Engineer: Which surface does this nanobody cover on the target, a SycD/LcrH family type III secretion system chaperone from Thalassomonas?

The target sequence: MILTQEKIAQDQALGEQVFEFIGKGGSLRELKNIDDKTMEAIYYVAYNLYQNGKYEDALKVFKFLGLYDHLEKKYLMGIGGCQQMLQQYKDAINSYSLAALLDISNPLPPLHAAECYLALGDFENATSGFTAALEFAGNQDGYEEVRDKATKMLALVNNKLS

The starting nanobody: QVQLQESGGGLVQPGGSLRLSCAASGRTSSSDVLSWFRQAPGKEREFVAVAPWSSDLAFYADSVQGRFTVSRDDAKNTVYLQMNSLKPEDTAVYYCAIDRDGSYPRGYLYWGQGTQVTVSS

Computed backbone of the complex, before any changes:
Amino acid sequence: MILTQEKIAQDQALGEQVFEFIGKGGSLRELKNIDDKTMEAIYYVAYNLYQNGKYEDALKVFKFLGLYDHLEKKYLMGIGGCQQMLQQYKDAINSYSLAALLDISNPLPPLHAAECYLALGDFENATSGFTAALEFAGNQDGYEEVRDKATKMLALVNNKLS
Amino acid sequence: QVQLQESGGGLVQPGGSLRLSCAASGRTSSSDVLSWFRQAPGKEREFVAVAPWSSDLAFYADSVQGRFTVSRDDAKNTVYLQMNSLKPEDTAVYYCAIDRDGSYPRGYLYWGQGTQVTVSS
Repeated sequence: MILTQEKIAQDQALGEQVFEFIGKGGSLRELKNIDDKTMEAIYYVAYNLYQNGKYEDALKVFKFLGLYDHLEKKYLMGIGGCQQMLQQYKDAINSYSLAALLDISNPLPPLHAAECYLALGDFENATSGFTAALEFAGNQDGYEEVRDKATKMLALVNNKLS
Repeated sequence: QVQLQESGGGLVQPGGSLRLSCAASGRTSSSDVLSWFRQAPGKEREFVAVAPWSSDLAFYADSVQGRFTVSRDDAKNTVYLQMNSLKPEDTAVYYCAIDRDGSYPRGYLYWGQGTQVTVSS
């Protein structure tokens, strides 16, 4: 697939229109008939805002997506990611916990929740979260760095408890 | 399992162009998200572009918007980064990465080895 400059500009313009609409207090009724392709475009607007360090703006868009589809785990992970980067750790833990309920065997929600617990100085829950991340990663391909990070963080937390 | 190989870096004058390639080998899926990152000497790694496999969309860092273009060749499992109007500030090692959890901004990323781009007058 090859993207043209015109297509790229259209995607960016759509994302900016949605972002401004949400910022002006637009309602879900005004965005009726949003198909899956449009929802995905809005999601990557938030993803792009996050990657550019615009966490408050990204959070607004992820929350909008979550209101539209509150059972989609990646919207909850996006909300939690923004909240974590904004140092809203208790809120982030809640968001990651909900994502974990929607994707029980995914090691990422407990890994990131544990990072938040560690930032709060809650070493007991941080240990539990990193242990869960290791358990869910198991021997699955693609989670090598998750296993490595969780193992290193458990060692760090254990040193703090000794 | 998944291996990424970047190529196409080099030395170029300001205002010039380069095209980077990222060849993916091993198992990939339609839920994977391929991104470009770069790291200049002494700086943290920064986001450049994202191109989800599930759509024709591409998104860019503010610093490269309008100058860089992502494209894909699904038959070759290859993603390209066309870099135009290059500036000395674009000098960095460029990495491609795959997000296997399919679009978490805090997802786990597989990284390539990187390819050096130097923009020098």

Analyst: A mostly helical face, rich in tyrosines. The binder's CDR1 and CDR2 lie against the target stretch from A41 to N48, while CDR3 reaches across Y50, M77 and H112 toward E145. Numbering is sequential along each chain, not by an antibody scheme. Nothing here is measured: all structures and effects on binding are model predictions.

Engineer: What does D99→S in CDR3 do?

Analyst: The mutant underperforms the start in silico. Aspartate only grazes target Y47, and serine has no lasting partner. So small a contact hardly explains the drop; the aspartate may help shape the loop.

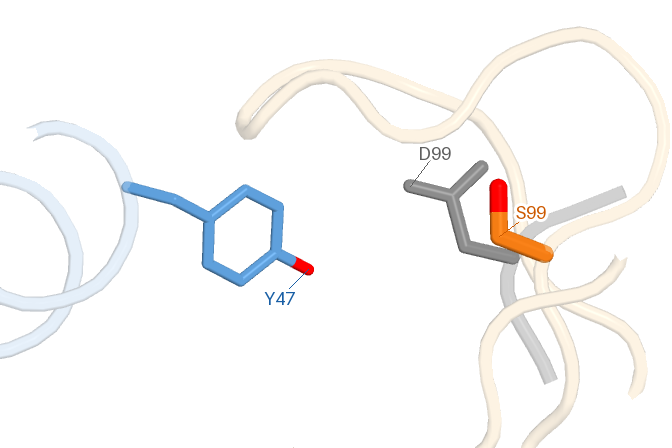
D99→S beside target Y47, with the old side chain gray, the new one orange and target residues blue. Only one of the repeated predictions is pictured each time, with dashes for its possible hydrogen bonds; the text counts only contacts that most of the models share.

Engineer: And D101→M, in the same loop?

Analyst: That is a far poorer predicted binder. Aspartate brushes target N106 and L108, whereas with methionine the model cannot place the binder reliably. This partly polar spot may suit a polar side chain better.

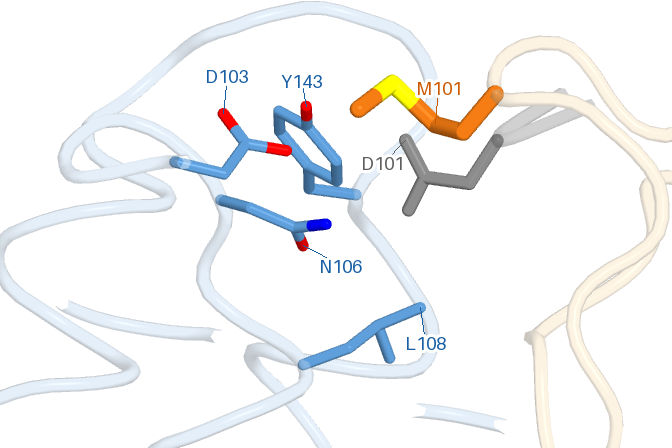
D101→M with target D103, N106, L108 and Y143.

Engineer: How does P52→G in CDR2 fare?

Analyst: It is strongly disfavored by the calculation. Proline rests against target Y44, and the mutant has no dependable binding geometry. Glycine removes both a packing surface and a backbone restraint, and either could matter.

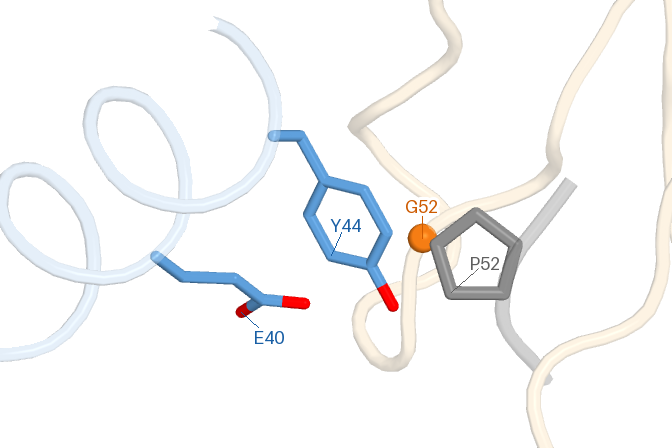
P52→G with target E40 and Y44.

Engineer: What about Y104→W in CDR3?

Analyst: It is less likely to bind, by the model. Tyrosine lies against target K74, M77 and L108; with tryptophan, the docking becomes uncertain. The larger ring may fit poorly.

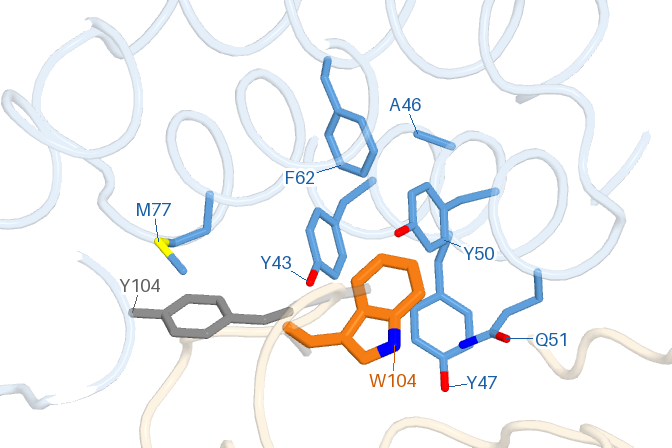
Y104→W with target Y43, Y47, Y50, F62 and M77.

Engineer: Back at position 99, what of D99→L?

Analyst: It is computed to be highly unfavorable, so the start remains the best design so far. The faint touch on target Y47 gives way to an unreliable complex. Since serine also falls short, the carboxylate itself probably matters.

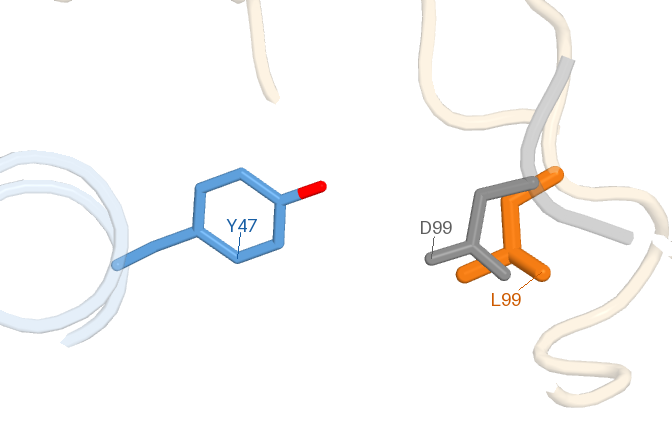
D99→L near target Y47, with the mutant laid onto the earlier design's pose.

Engineer: What happens with S55→T in CDR2?

Analyst: It outperforms the start in silico and becomes the best design so far. Serine has no steady partner, but threonine packs against target E40, plausibly helped by its extra methyl group. Farther off, binder D101 gains a hydrogen bond to target N106, and binder Y104 one to target Q51.

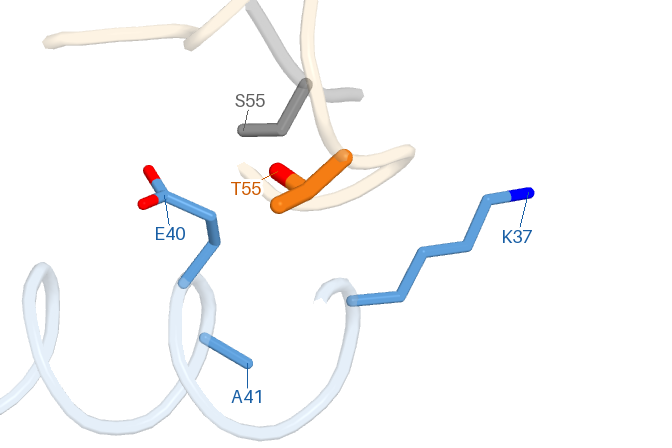
S55→T with target K37, E40 and A41.

Engineer: And R100→Y in CDR3?

Analyst: It ties with the S55→T design in silico, so it is not kept. Neither side chain holds a steady target contact here, which may explain the tolerance.

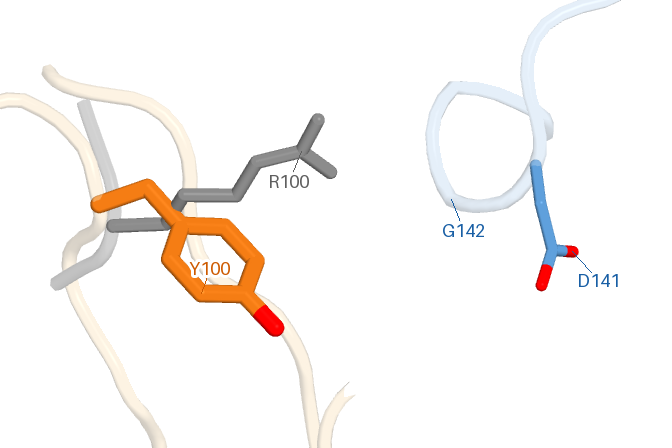
R100→Y near target D141 and G142.

Engineer: What does reversing a charge with D101→R do?

Analyst: Predicted binding is about the same, and aspartate stays. In this design it forms a salt bridge with target K73 and a hydrogen bond with N106, but sits near the negative D103. Arginine trades all that for packing on target Y143. Unlike methionine, tested in the starting design, it keeps a charged tip, which may be what counts.

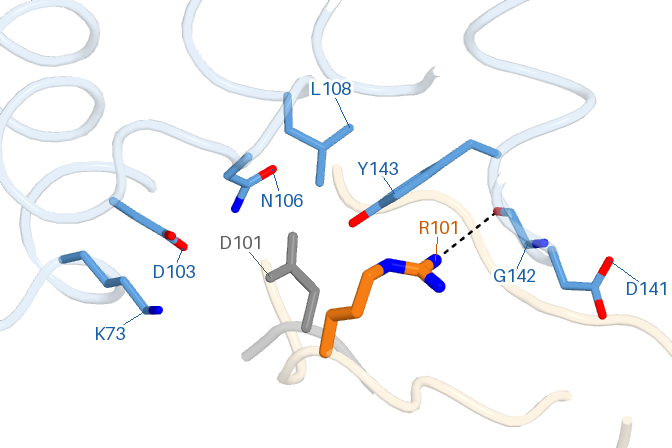
D101→R with target K73, D103, N106 and Y143.

Engineer: How about S103→F, also in CDR3?

Analyst: The calculation is indifferent, so serine stays. Serine touches target M77; phenylalanine instead packs against Y44 and Y47, with a backbone hydrogen bond to Y43. Binder V50 and Y104 lose their hold on target Y47, perhaps cancelling the gain.

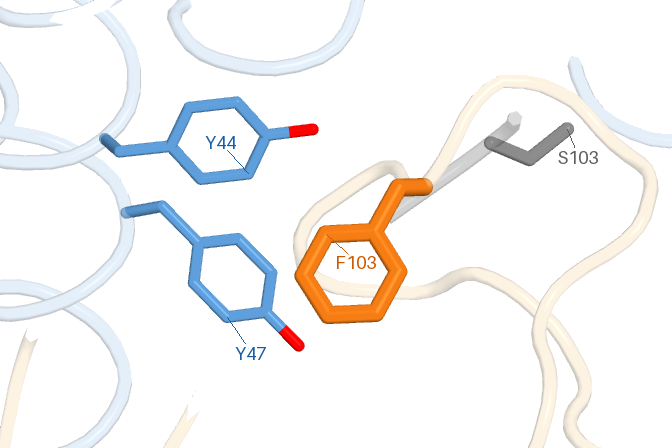
S103→F with target Y44 and Y47, the old binder laid onto the new pose.

Engineer: And the smaller substitution S103→T?

Analyst: It is computed to be neutral and is set aside. Threonine gives up target M77 and bonds to Y43 through its backbone, while binder Y104 takes over the M77 contact. This looks like an even exchange.

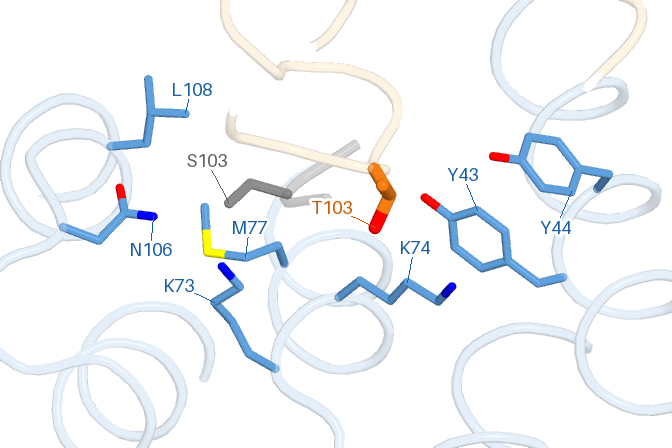
S103→T with target Y43, Y44, M77 and N106.

Engineer: What does Y108→F in CDR3 change?

Analyst: It is an equally good predicted binder and is not adopted. Both rings pack on target L108 and E145, suggesting that the hydroxyl is dispensable.

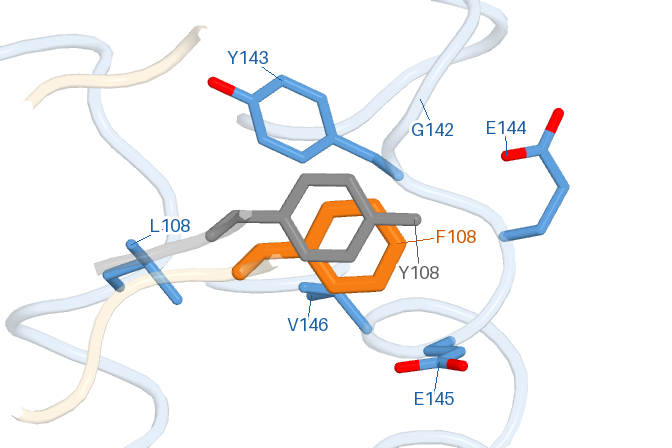
Y108→F with target L108, E145 and V146.

Engineer: And A58→S in CDR2?

Analyst: The mutant is about as likely to bind, by the model, so alanine remains. Alanine touches target L3, and serine has no regular partner. That contact appears to contribute little.

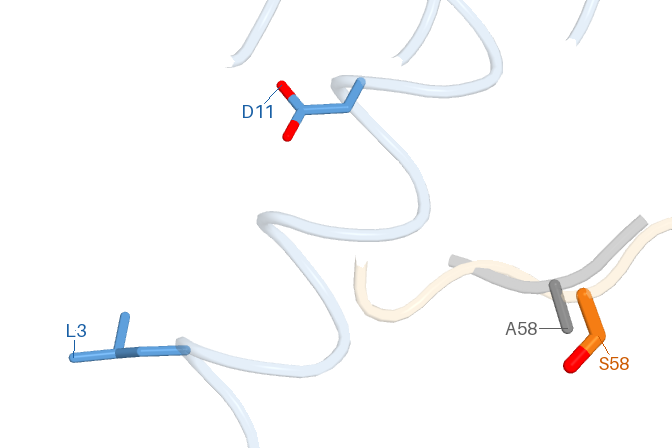
A58→S with target L3 and D11.

Engineer: What about a charge at 103, with S103→D?

Analyst: It performs comparably in silico and is left out. Aspartate keeps target M77 and adds packing on L108, a salt bridge to K73 and a hydrogen bond to N106. Binder D101 loses its own bond to target N106, so the loop may largely be redistributing contacts.

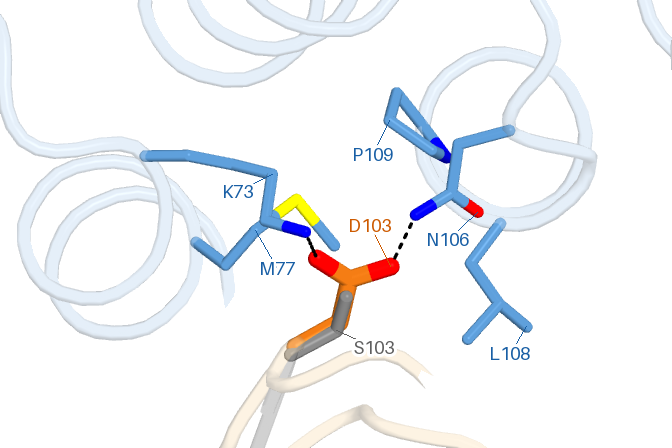
S103→D with target K73, M77, N106 and L108.

Engineer: How does P105→Y in CDR3 do?

Analyst: It is a poorer predicted binder. Proline nestles against target Y50, F62 and G78. Tyrosine keeps those, reaches Y47 and hydrogen-bonds to Y43, but neighboring binder Y104 loses its bonds to target Y43 and Q51. Proline's compact, rigid ring probably holds the loop in a better shape.

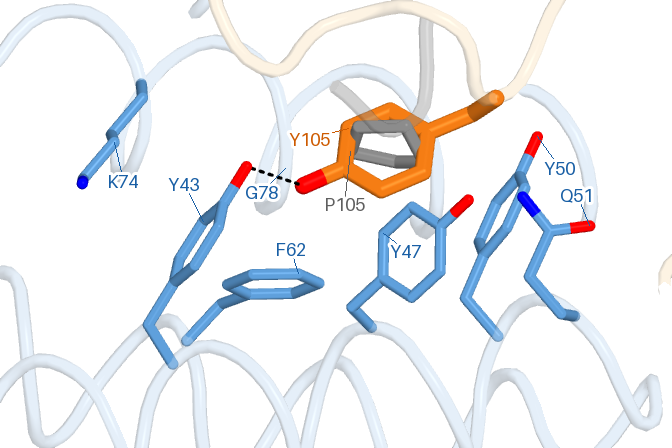
P105→Y with target Y43, Y47, Y50, F62 and G78.

Engineer: What about V33→A in CDR1?

Analyst: It is favored by the calculation and joins S55→T in the best design so far. Both side chains touch target Y44, but with alanine, binder V50 reaches that ring too, and the backbone of binder Y60 bonds to target N52. A smaller side chain may let the surfaces settle together.

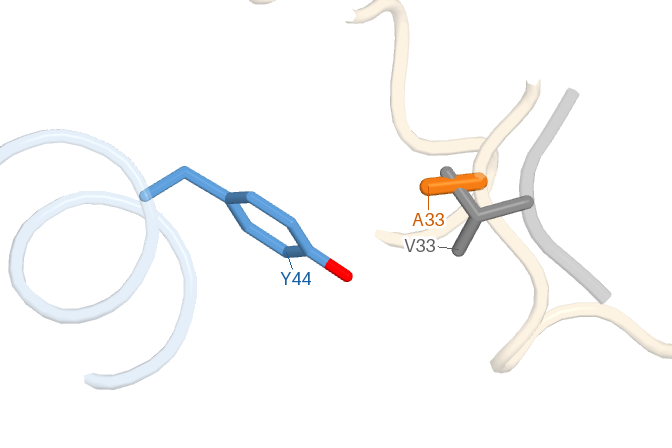
V33→A beside target Y44.

Engineer: And R106→N in CDR3?

Analyst: This mutant is more likely to bind, by the model, and is carried forward. Arginine contacts target Y50, G81, Q84 and H112 and forms a salt bridge with E115, but lies near the positive K149. Asparagine keeps only the packing and backbone bond with H112, and adds a hydrogen bond to target Y96. Shedding bulk and charge repulsion may outweigh the lost contacts.

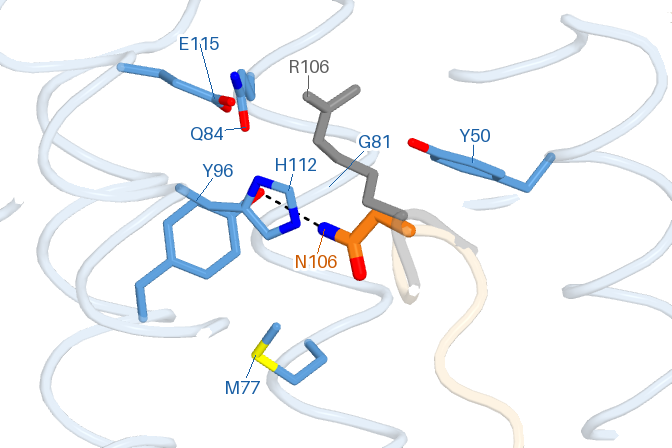
R106→N with target Y50, Q84, Y96, H112 and E115.

Engineer: What does L109→A in CDR3 do?

Analyst: It is computed to make no real difference, so leucine stays. Leucine has no steady target contact and alanine barely reaches target E145, so this position seems peripheral.

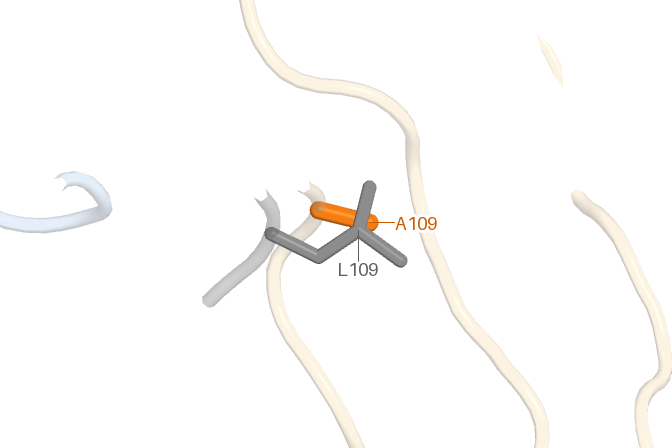
L109→A, with no target residue close enough to be drawn.

Engineer: Which design comes out best overall?

Analyst: The one combining V33→A, S55→T and R106→N, a far better predicted binder than the start, with a confidently modelled interface.

Its sequence: QVQLQESGGGLVQPGGSLRLSCAASGRTSSSDALSWFRQAPGKEREFVAVAPWSTDLAFYADSVQGRFTVSRDDAKNTVYLQMNSLKPEDTAVYYCAIDRDGSYPNGYLYWGQGTQVTVSS

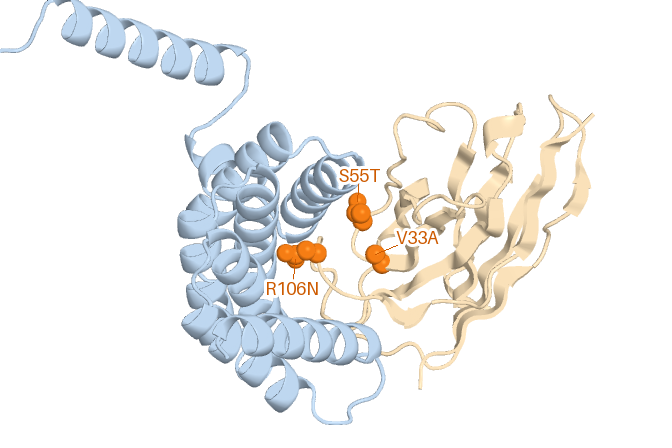
The final complex, with the target pale blue, the binder pale orange and side chains that differ from the start as orange spheres.

Engineer: So what does this target want from a binder?

Analyst: The predictions favor compact nonpolar side chains around target Y44: binder A33, V50 and P52, with the aromatic F59 alongside. Threonine is preferred to serine at binder position 55, although its contact with target E40 does not persist in the final model. Nearby, binder S54 bonds to E40, while D56 and D62 pair with target K37 and K54, though these positions are untested.

In CDR3, the model favors the binder's Y104 against target K73, K74 and M77, its P105 among target Y47, Y50, F62 and G78, and a short, neutral, polar residue at 106 facing target Y96 and H112. Tyrosine or phenylalanine serves at binder 108, against target L108 and E145. Aspartate is preferred at 99 and a charged residue seems to suit 101, while 103 accepts varied chemistry.

The predictions argue against glycine at 52, serine or leucine at 99, methionine at 101, and bigger rings at 104 or 105. Extra contacts alone do not improve predicted binding here; fit and loop shape appear to matter more.